The target was a SnoaL-like domain-containing protein from Streptomycetaceae.

Target sequence: MTAPVTETAGPEFTEQLRNLVDRTEISELVDRYTILLDTQDESDVDPDWPRRIFTEDCRLTYPIGGHTGWAGLAEFHREAKQKFTATHHLSGNHAIVLDGDRADVRFHMVATHVHRPETRRAARTDPGPLFSIGGHYAGEAVRTDDGWRFSNWSFQVVWTAGVGPAELP

Starting minibinder: QSNFTEEELKEMIEELEEMMEEFQESVDSDDGDGDSSSSQRAFFFFYEVMSAEYFQLKQRLERAQQ

Computed backbone of the complex, before any changes:
């Protein structure tokens, strides 16, 4: 949260500035999430980072299943990332519809995973270096005492490229 | 190998669905000792990645049936 606009702002301008700040914070929330996914195995990452992204009762829905709440998310993601040499999540097209203390949020995501050389060598047929997913997220963010947080989202796959780990040793 | 039969693709899809149901039950259970960090951590990449693999298998099955 930046400092408030000072003495020259009228009520309408102050509301517009507040709207812009809210939209910026929500957009940064998405970006922070993607960066944390790719860098959470670095030494200075807060092990409780899900609390900075999600509400305590968040509901996350995927085509194959869902999850509620913070429990274990940070540790799970760190260990899952170790299955790859690197991961690279890039979001864009953040569409935010504010309604007071709530916002509908949509964004597109491209998630690319770099296979470990060991995985590629062990495979019957070399899968190549990359596995990529393009998809859409849609969800809701809410204003809390500590800033904006996602209270829920759903993910839908649009496209994939490369061979995923389920077909690999 | 990417040349699986229609029957093999159906089996792979069922196995993914069963695996996710078992994982979901372990994650959603009310065991107060949820400190199995490895399994909980994999859930985010696991969900996105498995959703993508599910999508791939479903598309392959559709092609095999035409």

Every structure and binding outcome here was computed rather than measured.

## Candidate 1

The substitutions S39E, Q40N, R41L and A52W all fell in the binder's second helix. S39 had no steady partner, Q40 grazed target F76, and R41 and A52 lay against target E79 and I133, respectively.

Predicted affinity was far lower, and no reliable pose emerged. Tryptophan may have been too bulky beside target I133, though it was not tested alone.

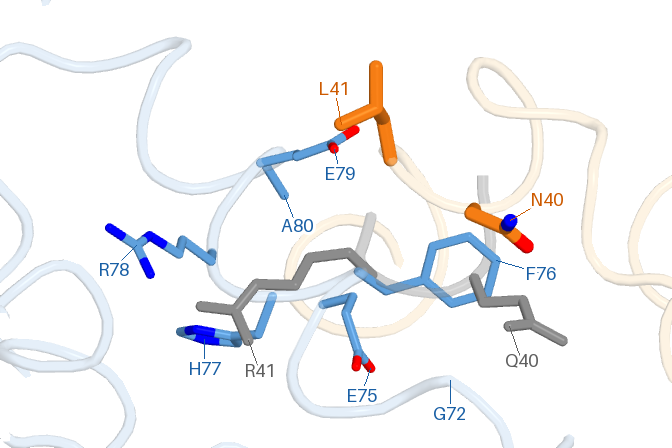
R41L and Q40N overlaid on the earlier pose near target F76 and E79, with old side chains gray, new ones orange and target residues blue. Each close-up shows one of several predicted models, with close polar atoms joined by dashes; a bond that most other predictions lack is treated as absent in the text.

## Candidate 2

Again from the starting sequence came F44V, E48Q and L57M. F44 had contacted target L60 and L73, E48 had hydrogen-bonded to target H89 and Y137, and L57 had brushed target E167.

The set was predicted to impair binding, leaving the pose uncertain. Those hydrogen bonds may favor a carboxylate over an amide, although the smaller valine could also have mattered.

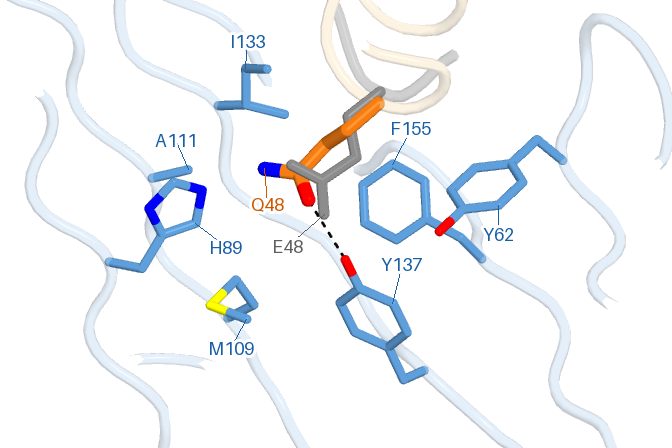
E48Q near target Y62, H89, Y137 and F155.

## Candidate 3

Q40L and R41L replaced the polar residues near target F76 and E79. E53D shortened an acid that lay along target G164 to A166.

This combination was predicted to stabilize the complex and became the parent sequence. The pose shifted: L40 met target P50, L41 reached target L37, Q40 and W49, and D53 kept the glutamate's contacts. The leucines probably suited this largely hydrophobic patch, though candidate 1 showed that R41L did not guarantee a gain.

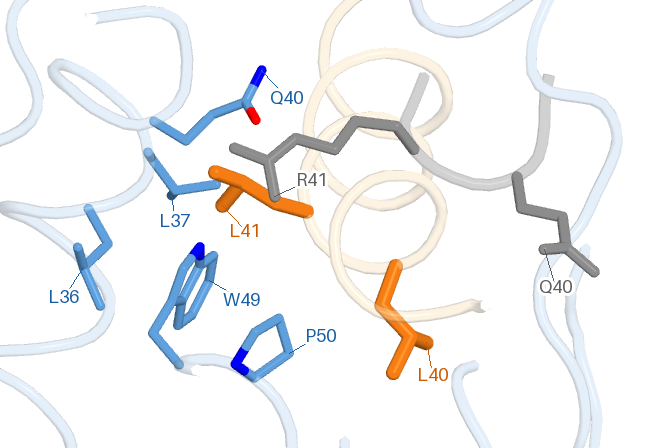
R41L and Q40L near target L37, W49 and P50, with the old binder overlaid on the new pose.

## Candidate 4

M20S and V27A trimmed first-helix residues touching target I64 and H67, respectively. F44I altered a side chain now nestled among target Y33, F54 and L60, and Q56R replaced a hydrogen-bond partner of target T160, G162 and G164.

Predicted affinity was higher, so all four passed into the parent sequence. S20 hydrogen-bonded to the backbone of target I64, A27 made only light contact, and I44 retained the phenylalanine's partners. R56 formed a salt bridge with target E167. The new polar interactions plausibly helped, but neither was isolated.

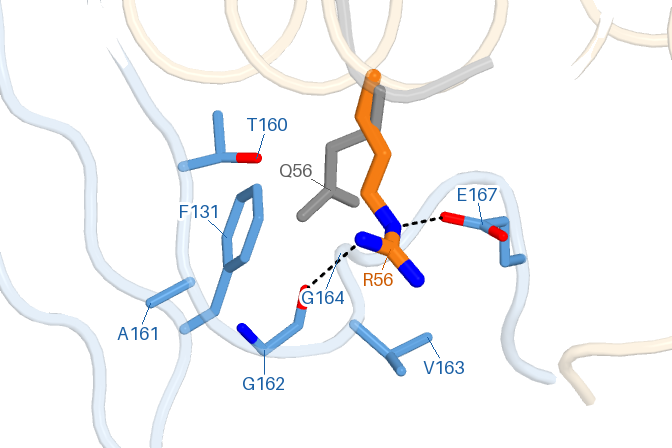
Q56R beside target T160, G162, V163 and E167.

## Candidate 5

L16M changed a first-helix residue resting on target A166, and S51E enlarged a serine against target P63.

The pair was predicted to destabilize the complex. M16 contacted target I64 instead, while E51 added target F155, V157 and a hydrogen bond to the I64 backbone. Burying a charge among nonpolar groups may have cost more than these contacts returned.

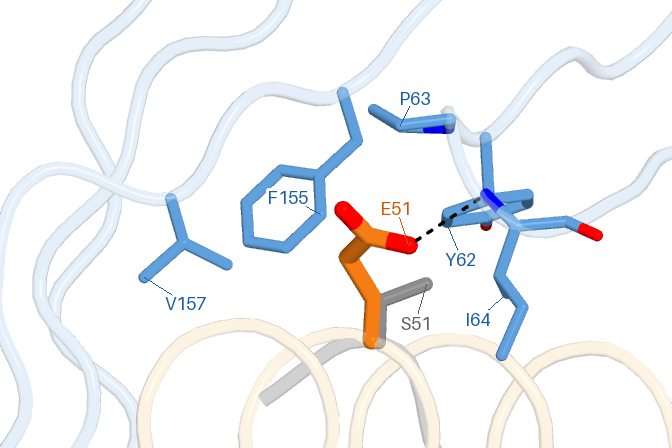
S51E among target P63, I64, F155 and V157.

## Candidate 6

This candidate combined E17F, A42L, Y47N and R56D. E17 had skimmed target I64, A42 had touched target F76, Y47 had covered target Y62, I64 and G65, and R56 had paired with target E167.

Binding was predicted to be severely impaired, with no dependable pose. Likely causes included losing the tyrosine's broad surface and placing an acid near target E167.

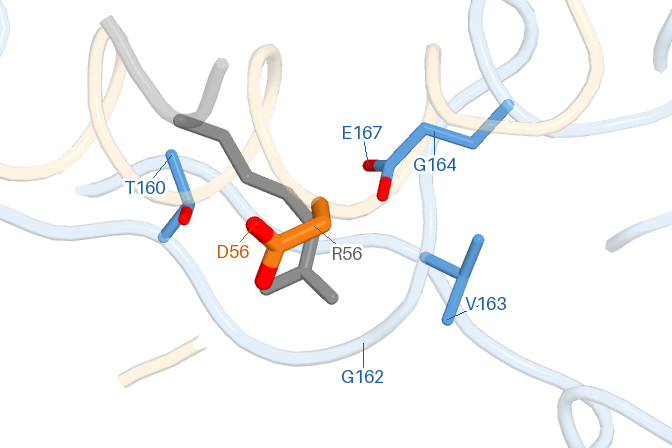
R56D overlaid on the earlier pose near target G162 and E167.

## Candidate 7

S37A and S39G altered two serines early in the second helix. S37 had sat against target P47, W49 and P50, while S39 had hydrogen-bonded to the backbone of target L73.

The substitutions were predicted to improve binding and entered the parent sequence. A37 kept both proline contacts and its backbone hydrogen bond to target W49, whereas G39 made only glancing contact. Elsewhere, binder S38 gained a hydrogen bond to the backbone of target E42. Smaller side chains may have let this end of the helix settle better.

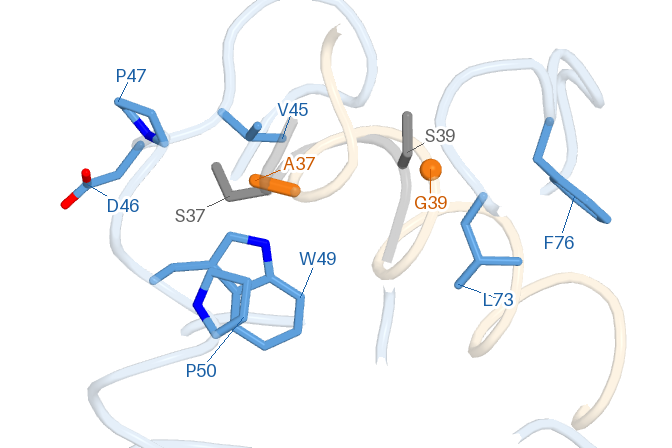
S37A and S39G near target P47, W49, P50 and L73.

## Candidate 8

Next came S36Y, A37V, F43N and V49N. S36 had hydrogen-bonded to the backbone of target W70, and A37 had adjoined target P47 and P50. F43 had lain among target L60, Y62, H67 and L73, and V49 against target F84, H113 and P165.

Predicted affinity fell sharply, and the binder could not be placed with confidence. Putting asparagine into two hydrophobic contact sites was a plausible cause.

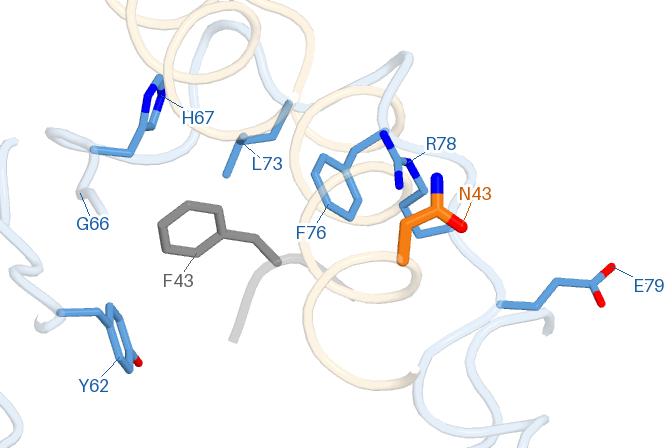
F43N overlaid on the earlier pose near target Y62, H67 and L73.

## Candidate 9

A27V, A37V and A42L enlarged alanines near target H67, P50 and F76, respectively. I44T added a hydroxyl at the site lined by target Y33, F54 and L60.

Predicted affinity was essentially unchanged, and the parent sequence was kept. V27 leaned on target H67 and G72, V37 reached target R51 and W70, and L42 added target R78 and K81. T44 hydrogen-bonded to target Y33, perhaps offsetting lost nonpolar packing. In hindsight, A42L and A37V looked unlikely to explain candidates 6 and 8.

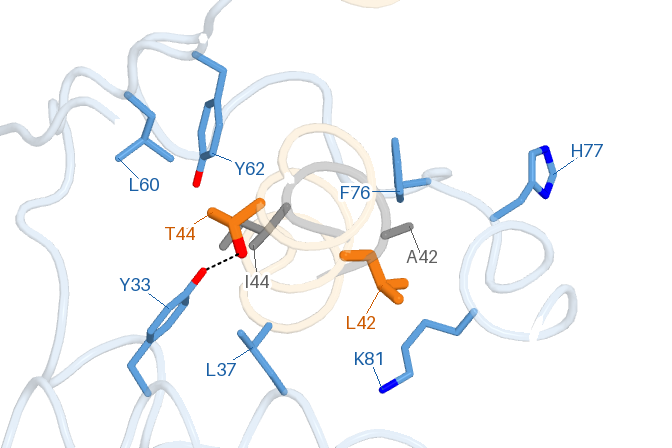
I44T and A42L near target Y33, Y62, F76 and K81.

## Candidate 10

L40W and I44H put rings at two hydrophobic positions, with L40 by now surrounded by target W49, P50, F54, W70 and L73. D53T and R60F removed charged residues that had bonded to target A166 and E167, respectively.

The set was predicted to destabilize the complex greatly, and no convincing pose was found. Crowding at binder position 40, a polar ring at 44 and the lost salt bridge could each have contributed.

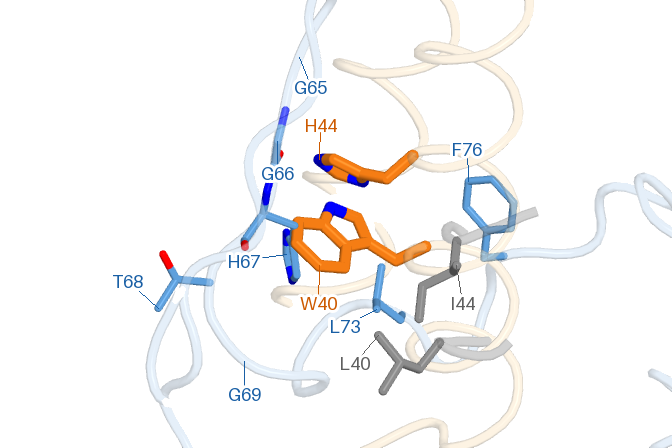
L40W and I44H overlaid on the earlier pose near target H67, L73 and F76.

## Candidate 11

F4E changed a loop residue touching target E167, S36R replaced the serine bonded to target W70, and F43G removed the ring lying among target L60, Y62, H67 and L73.

Predicted affinity was lower. Neither E4 nor G43 held a steady contact, and R36 only brushed target R51 and W70. Emptying the phenylalanine's site probably hurt, as may have introducing like charges near target E167 and R51.

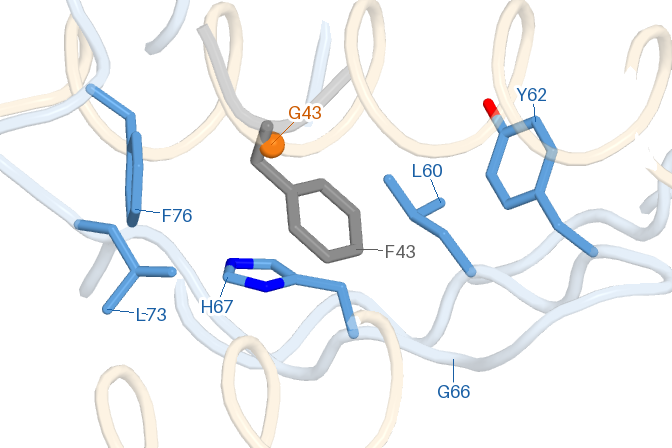
F43G near target L60, Y62, H67 and L73.

## Candidate 12

The substitutions were M12R, A27N, F46I and R56I. M12 and R56 had both contacted target E167, A27 had grazed target H67 and G72, and F46 had spanned target F76, R78 and A80.

Together they were predicted to impair binding. R12 hydrogen-bonded to the backbone of target A166, N27 met target G72 and L73, and I46 lost target R78. I56 rested on target F131 and T160 but could supply neither the salt bridge nor the side-chain hydrogen bond, a likely penalty.

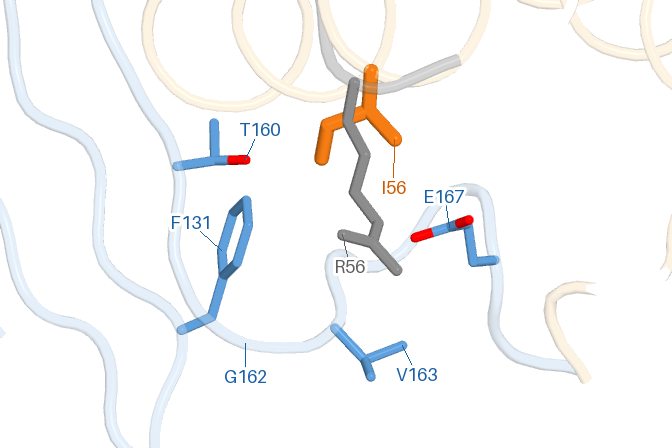
R56I near target F131, T160, G162 and E167.

## Candidate 13

L40M and I44K changed the neighboring binder residues that shared target F54 and, between them, covered target Y33, W49, L60 and W70.

Predicted affinity was much lower. M40 only skimmed target L73 and E75, while K44 contacted target L37, so both had left their former sites. A charged lysine in nonpolar surroundings was the likelier culprit, though methionine was not tested separately.

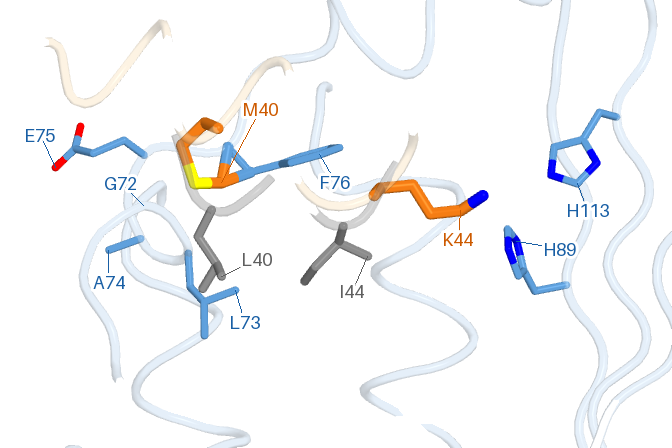
L40M and I44K near target L73, F76 and H89, with the old binder overlaid on the new pose.

## Candidate 14

E48I replaced the hydrogen-bond partner of target H89 and Y137. V49W enlarged the residue against target F84, H113 and P165.

A large destabilization of the complex was predicted. I48 touched target L37 and Y62 without those hydrogen bonds, while W49 kept the valine's partners and added target K83. As in candidate 2, losing the carboxylate may have been costly, and tryptophan may also have crowded its site.

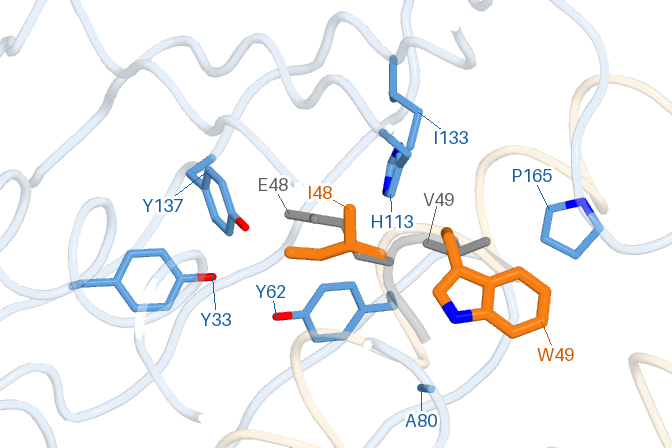
V49W and E48I near target Y62, H113, Y137 and P165.

## Candidate 15

L40F and L41M altered the leucines flanking target W49. F43I replaced the ring among target L60, Y62, H67 and L73, and S51L enlarged the serine on target P63.

These were predicted to impair binding badly. F40 reached target C58 and L60, M41 lost target E42 and V45, and L51 added target F155 and V157. I43 retained only target H67. Extra bulk at binder positions 40 and 51 apparently did not compensate for the missing ring, and may itself have strained the fit.

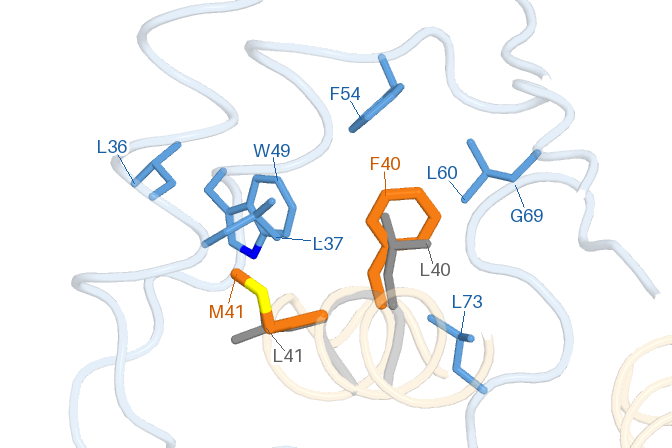
L40F and L41M near target L37, W49, F54 and L60.

## Candidate 16

F4Y and D35P changed loop residues, the first touching target E167 and the second grazing target V45 and A74. F46M and Y54L replaced aromatics lying on target F76, R78 and A80, and on target I64, respectively.

Predicted affinity barely moved, and the parent sequence stayed. Y4 and L54 kept their partners, P35 met target W70, and M46 lost target F76. Binder positions 46 and 54 seemingly did not require rings.

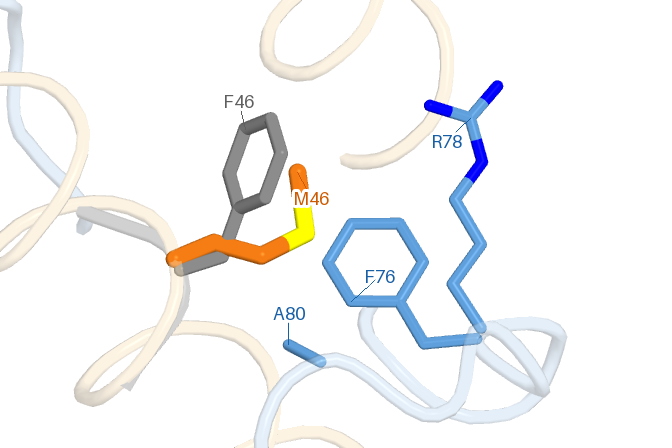
F46M beside target F76, R78 and A80.

## The best design

Candidate 7 was best overall, with a confidently modelled interface and far higher predicted affinity than the start. It carried M20S, V27A, S37A, S39G, Q40L, R41L, F44I, E53D and Q56R.

Final sequence: QSNFTEEELKEMIEELEEMSEEFQESADSDDGDGDSASGLLAFIFFYEVMSADYFRLKQRLERAQQ

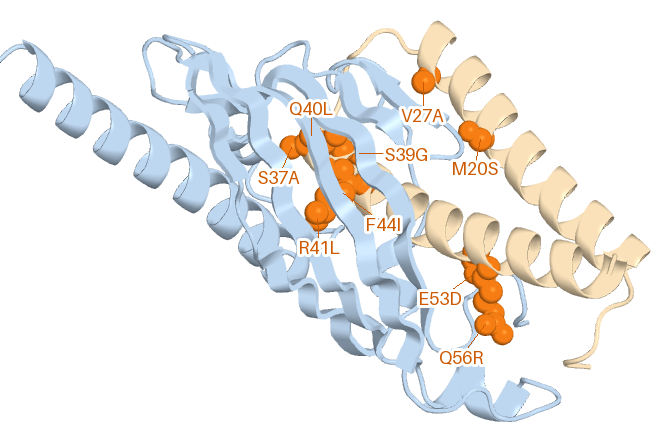
The final complex, with the target pale blue, the binder pale orange and the changed side chains as orange spheres.

## What the predictions favor

Substitutions always came in groups, so these preferences are inferences. The binder's second helix carried most of the interface. The predictions favor leucines at binder positions 40 and 41 around target W49, phenylalanine at 43 against target Y62 and L73, and isoleucine at 44 by target Y33, where threonine also seemed tolerable. Small residues suited binder positions 37, 39 and 51, tyrosine suited 47, and valine suited 49.

The favored polar anchors were binder E48, bonding to target H89 and Y137, and binder R56 and R60, pairing with target E167. The predictions argue against removing those charges, putting lysine or histidine at binder position 44, shrinking F43 or Y47, and introducing tryptophan at 40, 49 or 52.